An antibody Fv against a Bacteroidaceae leucine-rich repeat protein

An asparagine, followed by a pair of glycines, marks the turn between two strands of a leucine-rich repeat domain-containing protein from a Bacteroidaceae bacterium. This protein is the target, and the binder is an antibody Fv whose residues are numbered sequentially along the heavy and light chains. All structures here are computed, and every effect on binding is estimated from those models rather than measured.

Target sequence: MKRNLLFTLMALLPIVANAYNAKIDGIYYNFSGENATVTSDGTNSYTGEVVIPESVIYNGGVYRVTSIGYRAFYGCSGLTSVTIPNSVTEIGDMVFNGCSSLTSVTIPESVTSISGSAFYGCI

Starting design: VH: QVQLQQSGPELVRPGVSVKISCKGSGHTSDRDAVHWVRQSHVKSLEWIGVIALGSDVTNYNQRFKGKATMTVDKSSSTAYLELARLTSEDSAIYYCSRYHGTDDDVETYWGQGTTLTVSS VL: DIMLTQSPLSLPVSLGDQASISCRSSQGAVDGNGNTYLEWYLQKPGQSPKLLIYKVSNRYSGVPDRFSGSGSGTDFILKISRVEAEDLGVYYCFQLGIDTNTFGGGTKLEIK

In silico complex, binder last:
């Protein structure tokens, strides 16, 4: 009986893969409400110095960057620096995992929530 | 309701600059955007750019880079459009539009327009 | 840059007629969530443009239900089921993009 294999595979689709609304000035974002979350395209695409802005314009509207999402900088071995603005209050799980070239990152006082796994494999 | 008040009409010689103002009279949010649009008899409506009222973040139509400069005075919630090196092709009505919204809710308000005439 | 082509340029009607106005985009503008940010505006003589439709098919607050927007991909349509005198003017489509925003050339709705 070959039933339900197809339905099981549907549950394994990665929710975060390609889950971004827009790429703006080299940074990937998801938008919800009036806020933006820094994310990725799933390919370890960030290198060098990344400066996260406080706000972005998306389709005519202004969004405040309030969080850095699950695995946003995951495996970005060429990432050397990240500037996190005071608008960010949350840093998600595994955000900096595998950032082997990241020499320092300053967490602003506005951050009130950091996942315990955010810094695995770096610093 | 928010009402946008633009500065009055301008008649200028070629080569000078002009600065047009756009001020809201109601409650404002630092997450509001102001769009600038012009309208001429020849080219109809053209989008110039957008500026965020709270953060000065801007995005310009490439055709207007070097021509237009958008600024905000946050203390008065007034947006400005400066136009440089004017020619007769810049003669138009210039509108500001305040935009606030998410995917489900959009609010937009327009100024009355500012007529710019550049003598030929 | 994205180009929006409207047709017809002029649409003469009798009051009570149905009207249809087309807007064609040179490229699709669907974001990563499948949303398209295309708007319709009406500009009456001597007035500022007024928003009618946002996100292809959503009527803006206070817009009568005789106005409807539809379309997908690169082809979009504004319909007016029964034209009234207050509906006369120039209609513009407007595409919100990531880098830039673009107006269509306009369609004048006028009495025959």
């Amino acid at each position: 009986m070959k039933r339900n294999l197809l339905f099981t595979l549907m549950a394994l689709l990665p929710i975060v893969a390609n889950a971004y609304n827009a790429k703006i000035d080299g940074i990937y974002y998801n938008f919800s409400g009036e806020n933006a979350t820094v994310t990725s395209d799933g390919t370890n695409s960030y290198t060098g110095e990344v400066v996260i802005p406080e706000s972005v314009i998306y389709n005519g509207g202004v969004y405040r960057v309030t969080s850095i999402g699950y695995r946003a900088f995951y495996g970005c071995s060429g990432l050397t620096s990240v500037t996190i603005p005071n608008s960010v209050t949350e840093i998600g799980d595994m955000v900096f995992n595998g950032c082997s070239s990241l020499t320092s990152v300053t967490i602003p006082e506005s951050v009130t929530s950091i996942s315990g796994s955010a810094f695995y494999g770096c610093i | 309701q928010v009402q946008l008040q633009q500065s009055g009409p301008e008649l200028v010689r070629p080569g000078v600059s002009v600065k047009i103002s756009c001020k809201g009279s109601g409650h404002t949010s630092d997450r509001d955007a102001v769009h600038w649009v012009r309208q001429s008899h020849v080219k109809s409506l053209e989008w110039i750019g957008v500026i965020a009222l709270g953060s000065d973040v801007t995005n310009y139509n490439q055709r207007f880079k070097g021509k237009a400069t958008m600024t905000v005075d946050k203390s008065s919630s007034t947006a400005y459009l400066e136009l440089a090196r004017l020619t007769s092709e810049d003669s138009a009505i210039y509108y500001c539009s305040r935009y606030h919204g998410t995917d489900d809710d959009v609010e937009t308000y327009w100024g009355q327009g500012t007529t710019l005439t550049v003598s030929s | 840059d994205i180009m929006l082509t409207q047709s017809p340029l002029s649409l003469p009607v009798s009051l009570g007629d149905q009207a249809s106005i087309s807007c064609r985009s040179s490229q699709g503008a669907v974001d990563g969530n499948g949303n398209t940010y295309l708007e319709w505006y009406l500009q009456k003589p001597g007035q500022s443009p007024k928003l009618l439709i946002y996100k292809v098919s959503n009527r803006y607050s206070g817009v009568p239900d005789r106005f409807s927007g539809s379309g997908s991909g690169t082809d979009f349509i504004l319909k007016i089921s029964r034209v009234e005198a207050e509906d006369l003017g120039v209609y513009y489509c407007f595409q919100l993009g990531i880098d830039t925003n673009t107006f269509g050339g306009g369609t004048k709705l006028e009495i025959k």

The asparagine is target N59. In the starting model, light Y37 and light L96 rest against it, while heavy H35 and heavy Y99 meet the adjoining target G60. Heavy V50, A52 and V57 cover target I57 and V62 on the flanking strands. To one side, heavy R31 and H100 engage target E34; to the other, the first light-chain loop, CDR-L1, reaches target N21 and Y58. Each trial modifies the best design so far, called the incumbent, and is compared with it.

Trial 1 combines heavy Y99H with light L96V/G97K, and the predicted effect is negative. In the incumbent, heavy Y99 lies against target G60 and G61, light L96 meets target N59, and light G97 just grazes that asparagine. The variant cannot be placed reliably on the target. Shrinking side chains around the turn while adding a long, charged one may spoil the fit, but the three substitutions cannot be judged separately.

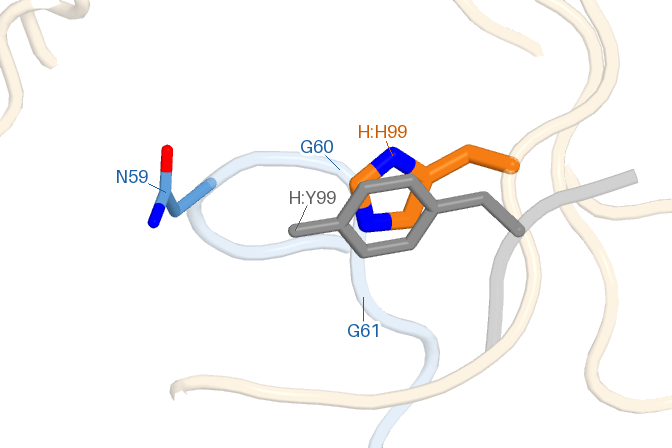
Heavy Y99H beside target N59, G60 and G61, with the old side chain in gray, the new one in orange and target residues in blue. In every panel, a dashed line is a polar contact in that particular model; only those that persist from model to model count as bonds in the text.

Trial 2 makes light N33Q, which is expected to help. The asparagine forms a hydrogen bond with target N21. Glutamine, with the same amide on a longer stem, lies along target Y20 and N21 and bonds to target N30, while light D31 gains contact and a hydrogen bond with target N21. The extra reach plausibly lets the loop engage more of this surface. The variant becomes the incumbent.

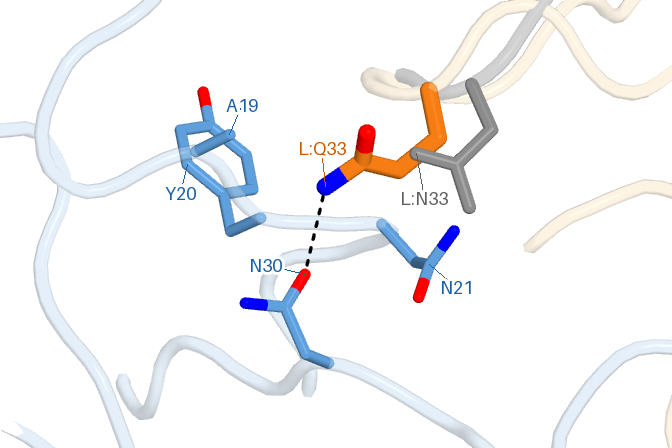
Light N33Q with target Y20, N21 and N30.

With heavy V57Y in trial 3, predicted binding is weaker. The valine sits against target I57, a natural pairing of branched, nonpolar side chains. Tyrosine keeps that contact and extends to target V56, yet the added coverage brings no benefit. A compact side chain may simply fit better here, and valine stays.

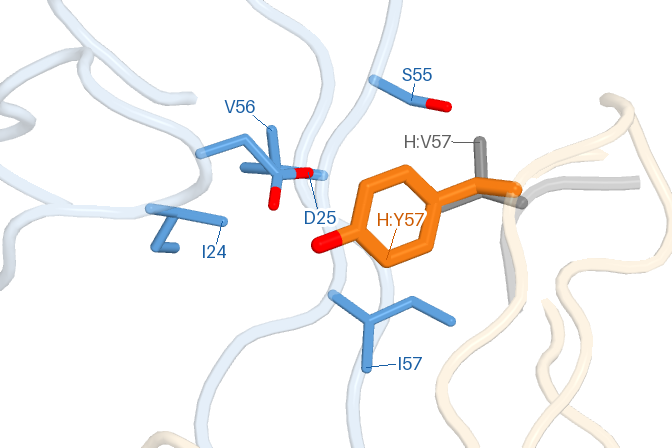
Heavy V57Y with target S55, V56 and I57.

Trial 4 tests heavy R31N, and the Fv is far less likely to bind, by the model. The arginine lies against target E34 and R64, forms a salt bridge with the glutamate and donates a hydrogen bond to target N35. With asparagine, no dependable pose emerges. A short, neutral amide presumably cannot replace that reach and charge, even though it removes a positive charge from beside target R64.

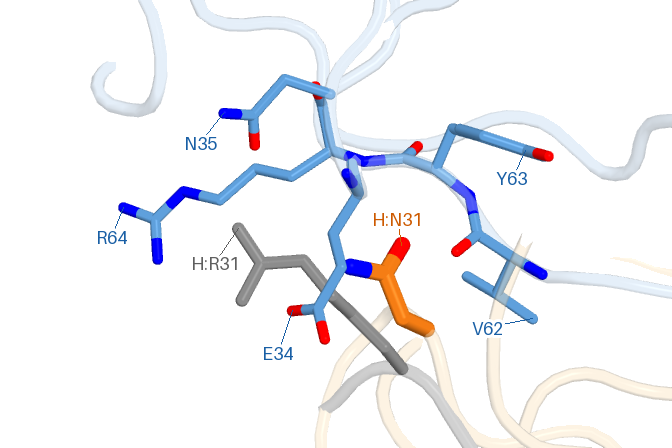
Heavy R31N laid onto the earlier design's pose, with target E34, N35 and R64.

In trial 5, heavy A33E has a strongly negative predicted effect. The alanine only brushes target G60 and V62, and the glutamate variant has no trustworthy pose. A likely reason is that a larger, charged group is forced against glycine and valine, which offer it no countercharge. A residue can make little contact and still be constrained by the space around it.

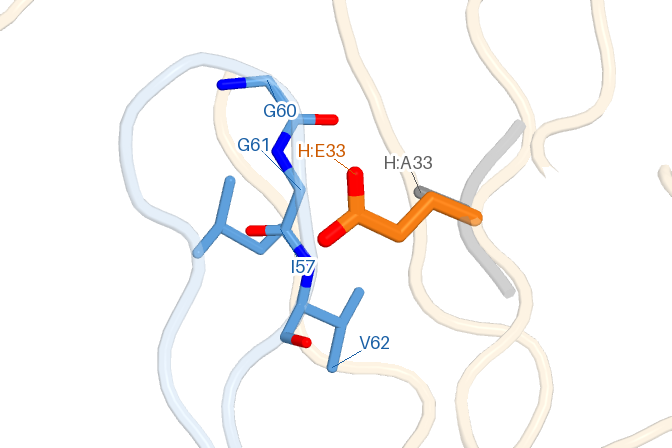
Heavy A33E laid onto the earlier design's pose, with target I57, G60, G61 and V62.

Trial 6 introduces light G32S, and predicted binding is reduced. The glycine's main chain forms a hydrogen bond with the main chain of target N21. Serine also bonds to that backbone, but neighboring light D31 loses its hold on target N21. Heavy H35 no longer rests against target G60, though heavy R31 picks up target V62. Adding a side chain may disturb the loop arrangement that glycine allows in this incumbent.

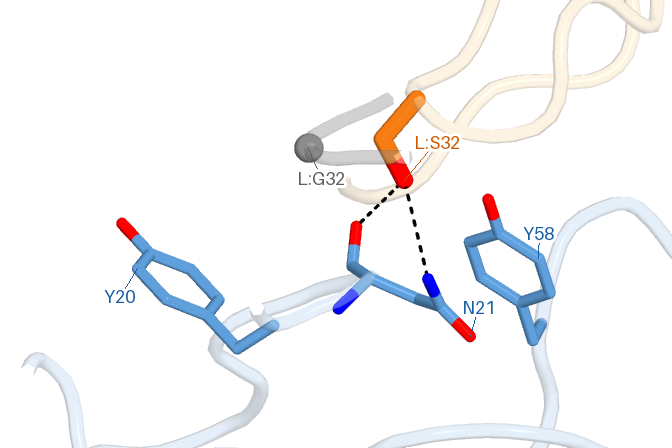
Light G32S with target Y20, N21 and Y58.

Heavy D32Y, in trial 7, leaves predicted binding essentially unchanged. Aspartate and tyrosine alike make only glancing contact with target V62, so the ring finds no new partner. Heavy R31 loses its close fit against target E34 and its hydrogen bond to target N35, without an evident cost. The incumbent stands.

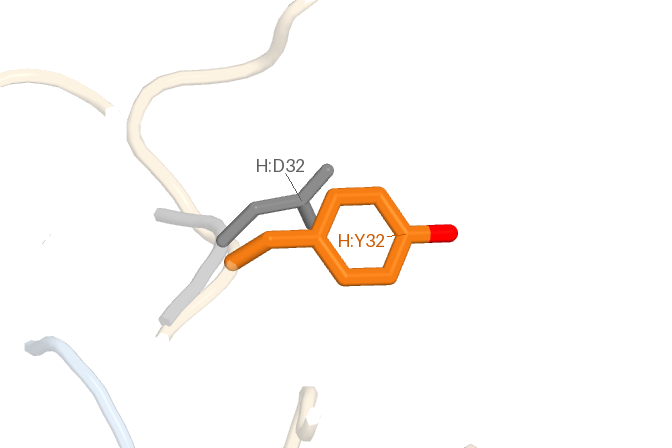
Heavy D32Y, with no target residue near enough to be drawn.

Trial 8 makes light G32N, which is expected to hurt. In place of glycine's main-chain bond, the asparagine bonds to the backbone of target Y20 and N21 and leans against the latter. However, light D31 again lets go of target N21, and light Q33 loses its bond to target N30. As with serine, the new side chain seems to be accommodated at its neighbors' expense.

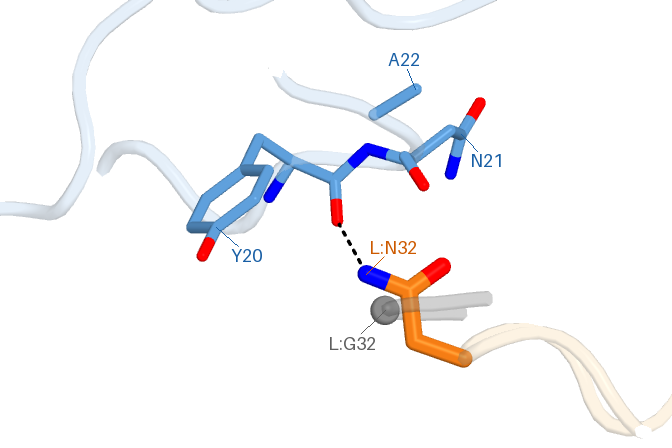
Light G32N with target Y20, N21 and A22.

For heavy D32V in trial 9, predicted binding is about the same. Valine, like aspartate, scarcely reaches target V62. Heavy D30 gains a salt bridge with target R64, but the design does not advance and the incumbent remains. Acidic, aromatic and aliphatic residues all fare similarly at heavy position 32, suggesting that its side chain matters little.

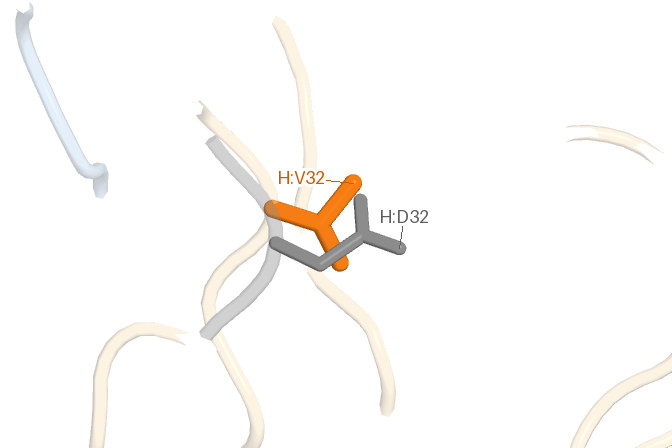
Heavy D32V, with no target residue near enough to be drawn.

Trial 10 joins heavy D30E/G101R with light G32S, and predicted binding is stronger. Heavy D30 is only marginally in contact with target R64, whereas the longer glutamate forms a salt bridge with it. Heavy G101 merely skims target V62, whereas arginine lies against target N59 and bonds to the backbone of target Y58 and N59. Light S32 keeps a hydrogen bond to target N21, which light D31 once more releases. Elsewhere, light Q33 gains a bond to the backbone of target F31, light I98 meets target Y58, and heavy D103 replaces heavy T102 against target G33.

Because the serine alone is unfavorable in trial 6, the heavy-chain substitutions probably supply the gain, although this trial cannot apportion it. All three pass into the new incumbent.

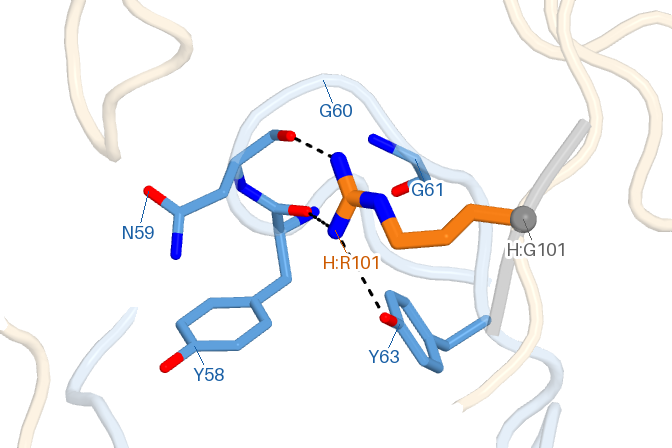
Heavy G101R with target Y58, N59, G60, G61 and Y63.

In trial 11, heavy G54K has a roughly neutral predicted effect. The glycine has no persistent target contact, and lysine only approaches target E54, without forming a salt bridge. Heavy S55 gains contact with that glutamate and heavy R31 with target V62, while heavy H100 loses its bond to target E34 and heavy R101 its close fit against target N59. These changes may offset one another, and glycine is retained.

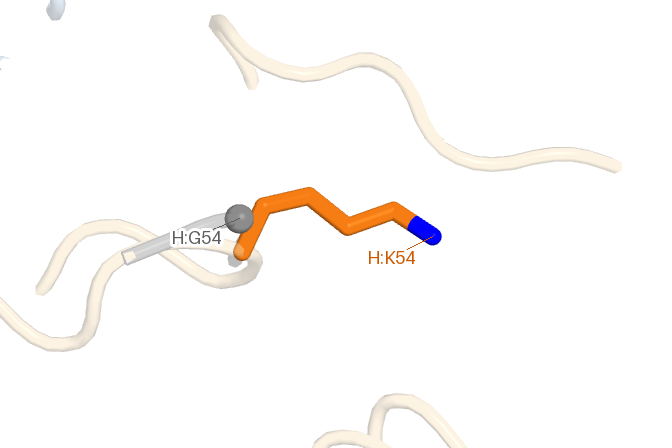
Heavy G54K, with no target residue near enough to be drawn.

Trial 12 makes light A29L, and predicted binding is improved. Neither alanine nor leucine touches the target consistently, so the differences lie elsewhere. Heavy R101 settles against target G60 and G61, heavy S55 bonds to target S55, and heavy R31 withdraws from the like charge of target R64. Heavy H35 gives up its bond to the backbone of target G60. Leucine might alter how CDR-L1 sits and thereby how the Fv docks, but the contacts do not establish a mechanism. This variant is the new incumbent.

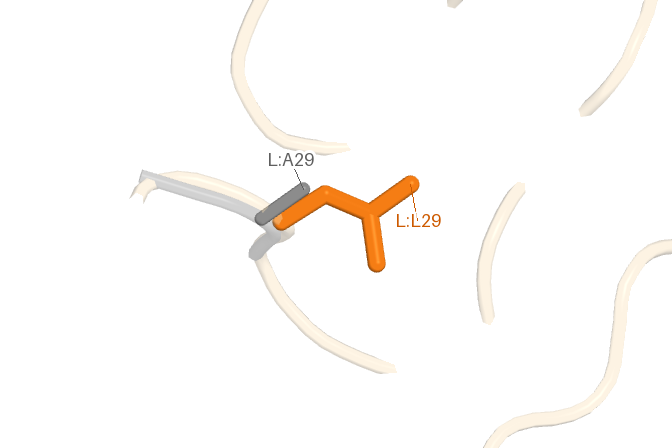
Light A29L, with no target residue near enough to be drawn.

Light V30E, in trial 13, is expected to hurt. This position also lacks steady target contact, before or after. Heavy R31 returns to target R64 and heavy H35 regains its backbone bond, while heavy Y99 and R101 lose contact with target G60 and heavy S55 loses its hydrogen bond. The valine may support its own loop in a way that a charged residue cannot.

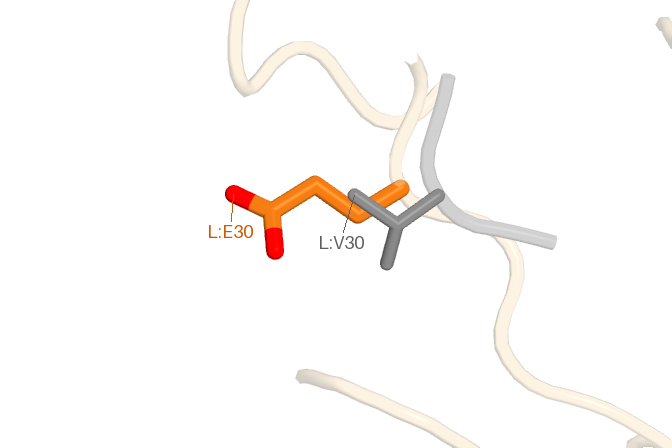
Light V30E, with no target residue near enough to be drawn.

Trial 14 combines heavy T28I/D105T with light V30E, and the Fv is less likely to bind, by the model. None of these positions holds a lasting target contact in either design. Heavy R101 loses target G60 and G61, light D31 loses a hydrogen bond to target N59, and heavy R31 again sits beside target R64. Light V30E could account for the decline by itself; the heavy-chain pair does not rescue it, and their individual effects remain unknown.

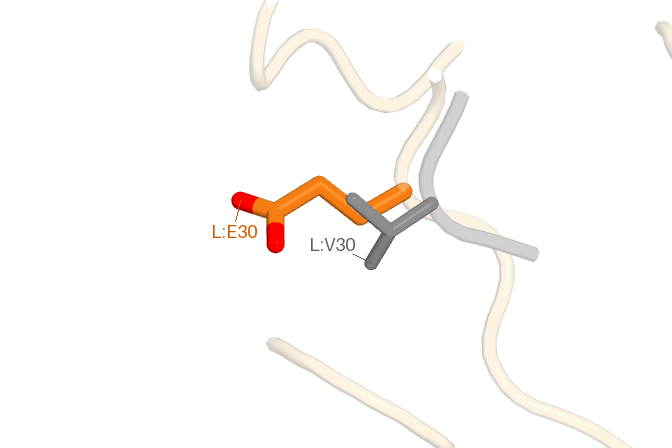
Light V30E as modelled in trial 14, with no target residue near enough to be drawn.

With heavy N59V in trial 15, predicted binding is reduced. The asparagine is at the edge of contact with target I57, and valine closes against it. That pairing looks chemically sensible, but heavy R101 loses the target's glycines, heavy S55 loses its hydrogen bond, and heavy R31 moves back toward target R64. The local gain appears to come at the cost of the wider fit.

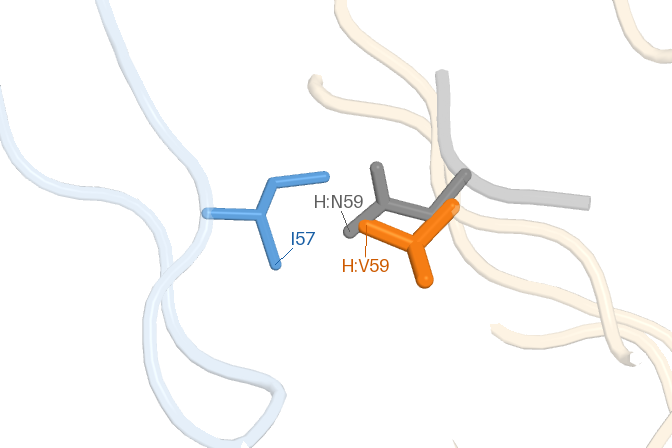
Heavy N59V with target I57.

Trial 16 tests heavy R101Q, and predicted binding is much weaker. In the incumbent, the arginine bonds to the backbone of target Y58 and N59, lies over target G60 and G61, and bonds to target Y63. Glutamine preserves only the bond to Y63. The losses spread to light L96 at target G60, light I98 at target N59 and light S32 at target N21. Arginine's length and broad, hydrogen-donating guanidinium group seem well suited to the exposed backbone of the turn, and may help seat the light chain as well.

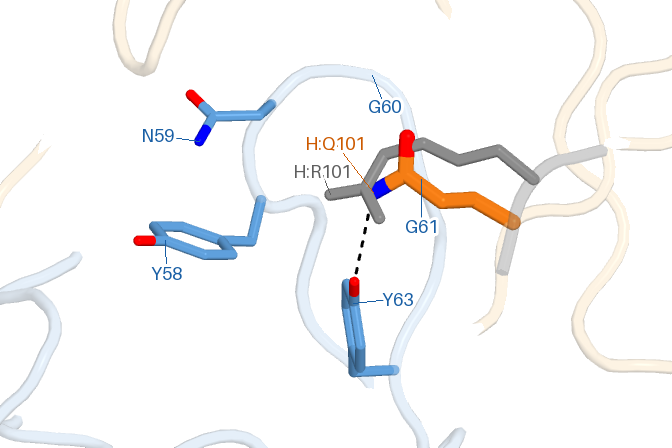
Heavy R101Q with target Y58, N59, G60, G61 and Y63.

Trial 17 brings together heavy V57N and light D31H/Q33N, and the predicted effect is strongly negative. Heavy N57 retains the valine's contact with target I57 and adds a bond to the backbone of target S55. Light H31 trades the aspartate's bonds to target Y58 and N59 for contact with target F31, Y58 and Y63, including a bond to Y63. Light N33 leaves target N21, rests against target F31, and bonds to the backbone of target G33 instead of F31. The whole pose shifts, with heavy R31 and H100 losing contacts at target E34 and heavy Y99 leaving target G60. The new contacts apparently belong to a poorer docking, for which no single substitution can be blamed.

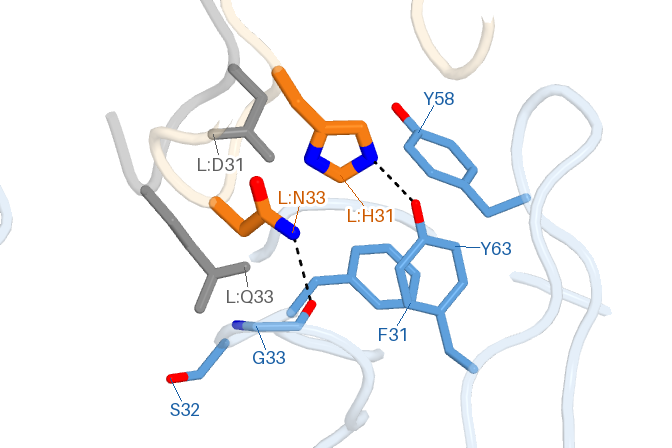
Light Q33N/D31H with target F31, G33, Y58 and Y63, the old binder laid onto the new pose.

The best design is therefore the incumbent from trial 12, carrying heavy D30E/G101R and light A29L/G32S/N33Q. Its interface is modelled with confidence, and its predicted binding is much stronger than that of the starting design.

Final design: VH: QVQLQQSGPELVRPGVSVKISCKGSGHTSERDAVHWVRQSHVKSLEWIGVIALGSDVTNYNQRFKGKATMTVDKSSSTAYLELARLTSEDSAIYYCSRYHRTDDDVETYWGQGTTLTVSS VL: DIMLTQSPLSLPVSLGDQASISCRSSQGLVDSQGNTYLEWYLQKPGQSPKLLIYKVSNRYSGVPDRFSGSGSGTDFILKISRVEAEDLGVYYCFQLGIDTNTFGGGTKLEIK

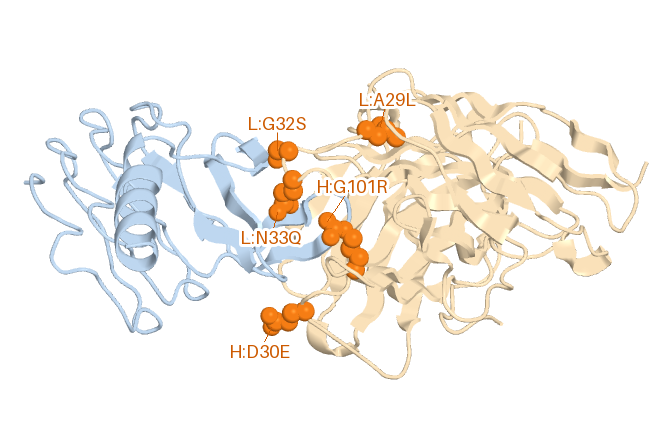
The whole final complex, with the target in pale blue, the binder in pale orange and side chains that differ from the start as orange spheres.

The predictions favor a binder that closely surrounds the turn at target Y58 to G61. Arginine at heavy 101 supplies a long hydrogen-bond donor for its backbone, supported by tyrosine at heavy 99, aspartate at light 31, and light Y37, L96, G97 and I98. Near target E34 and N35, the models favor arginine at heavy 31, with glutamate at heavy 30 pairing with target R64. Target I57 and V62 are met by compact nonpolar side chains at heavy 50, 52 and 57. Around target N21, the longer amide of glutamine is preferred at light 33, and behind the interface, leucine and valine are favored at light 29 and 30.

The same predictions argue against shortening either arginine to an amide, placing glutamate at heavy 33 or light 30, or seeking more contact with target I57 through tyrosine at heavy 57 or valine at heavy 59. Replacing glycine at light 32 is unfavorable on its own, although serine is tolerated in the final combination. Heavy 32 and 54 accept the substitutions tried without benefit. Throughout, the models favor a new contact only when the fit around it holds up.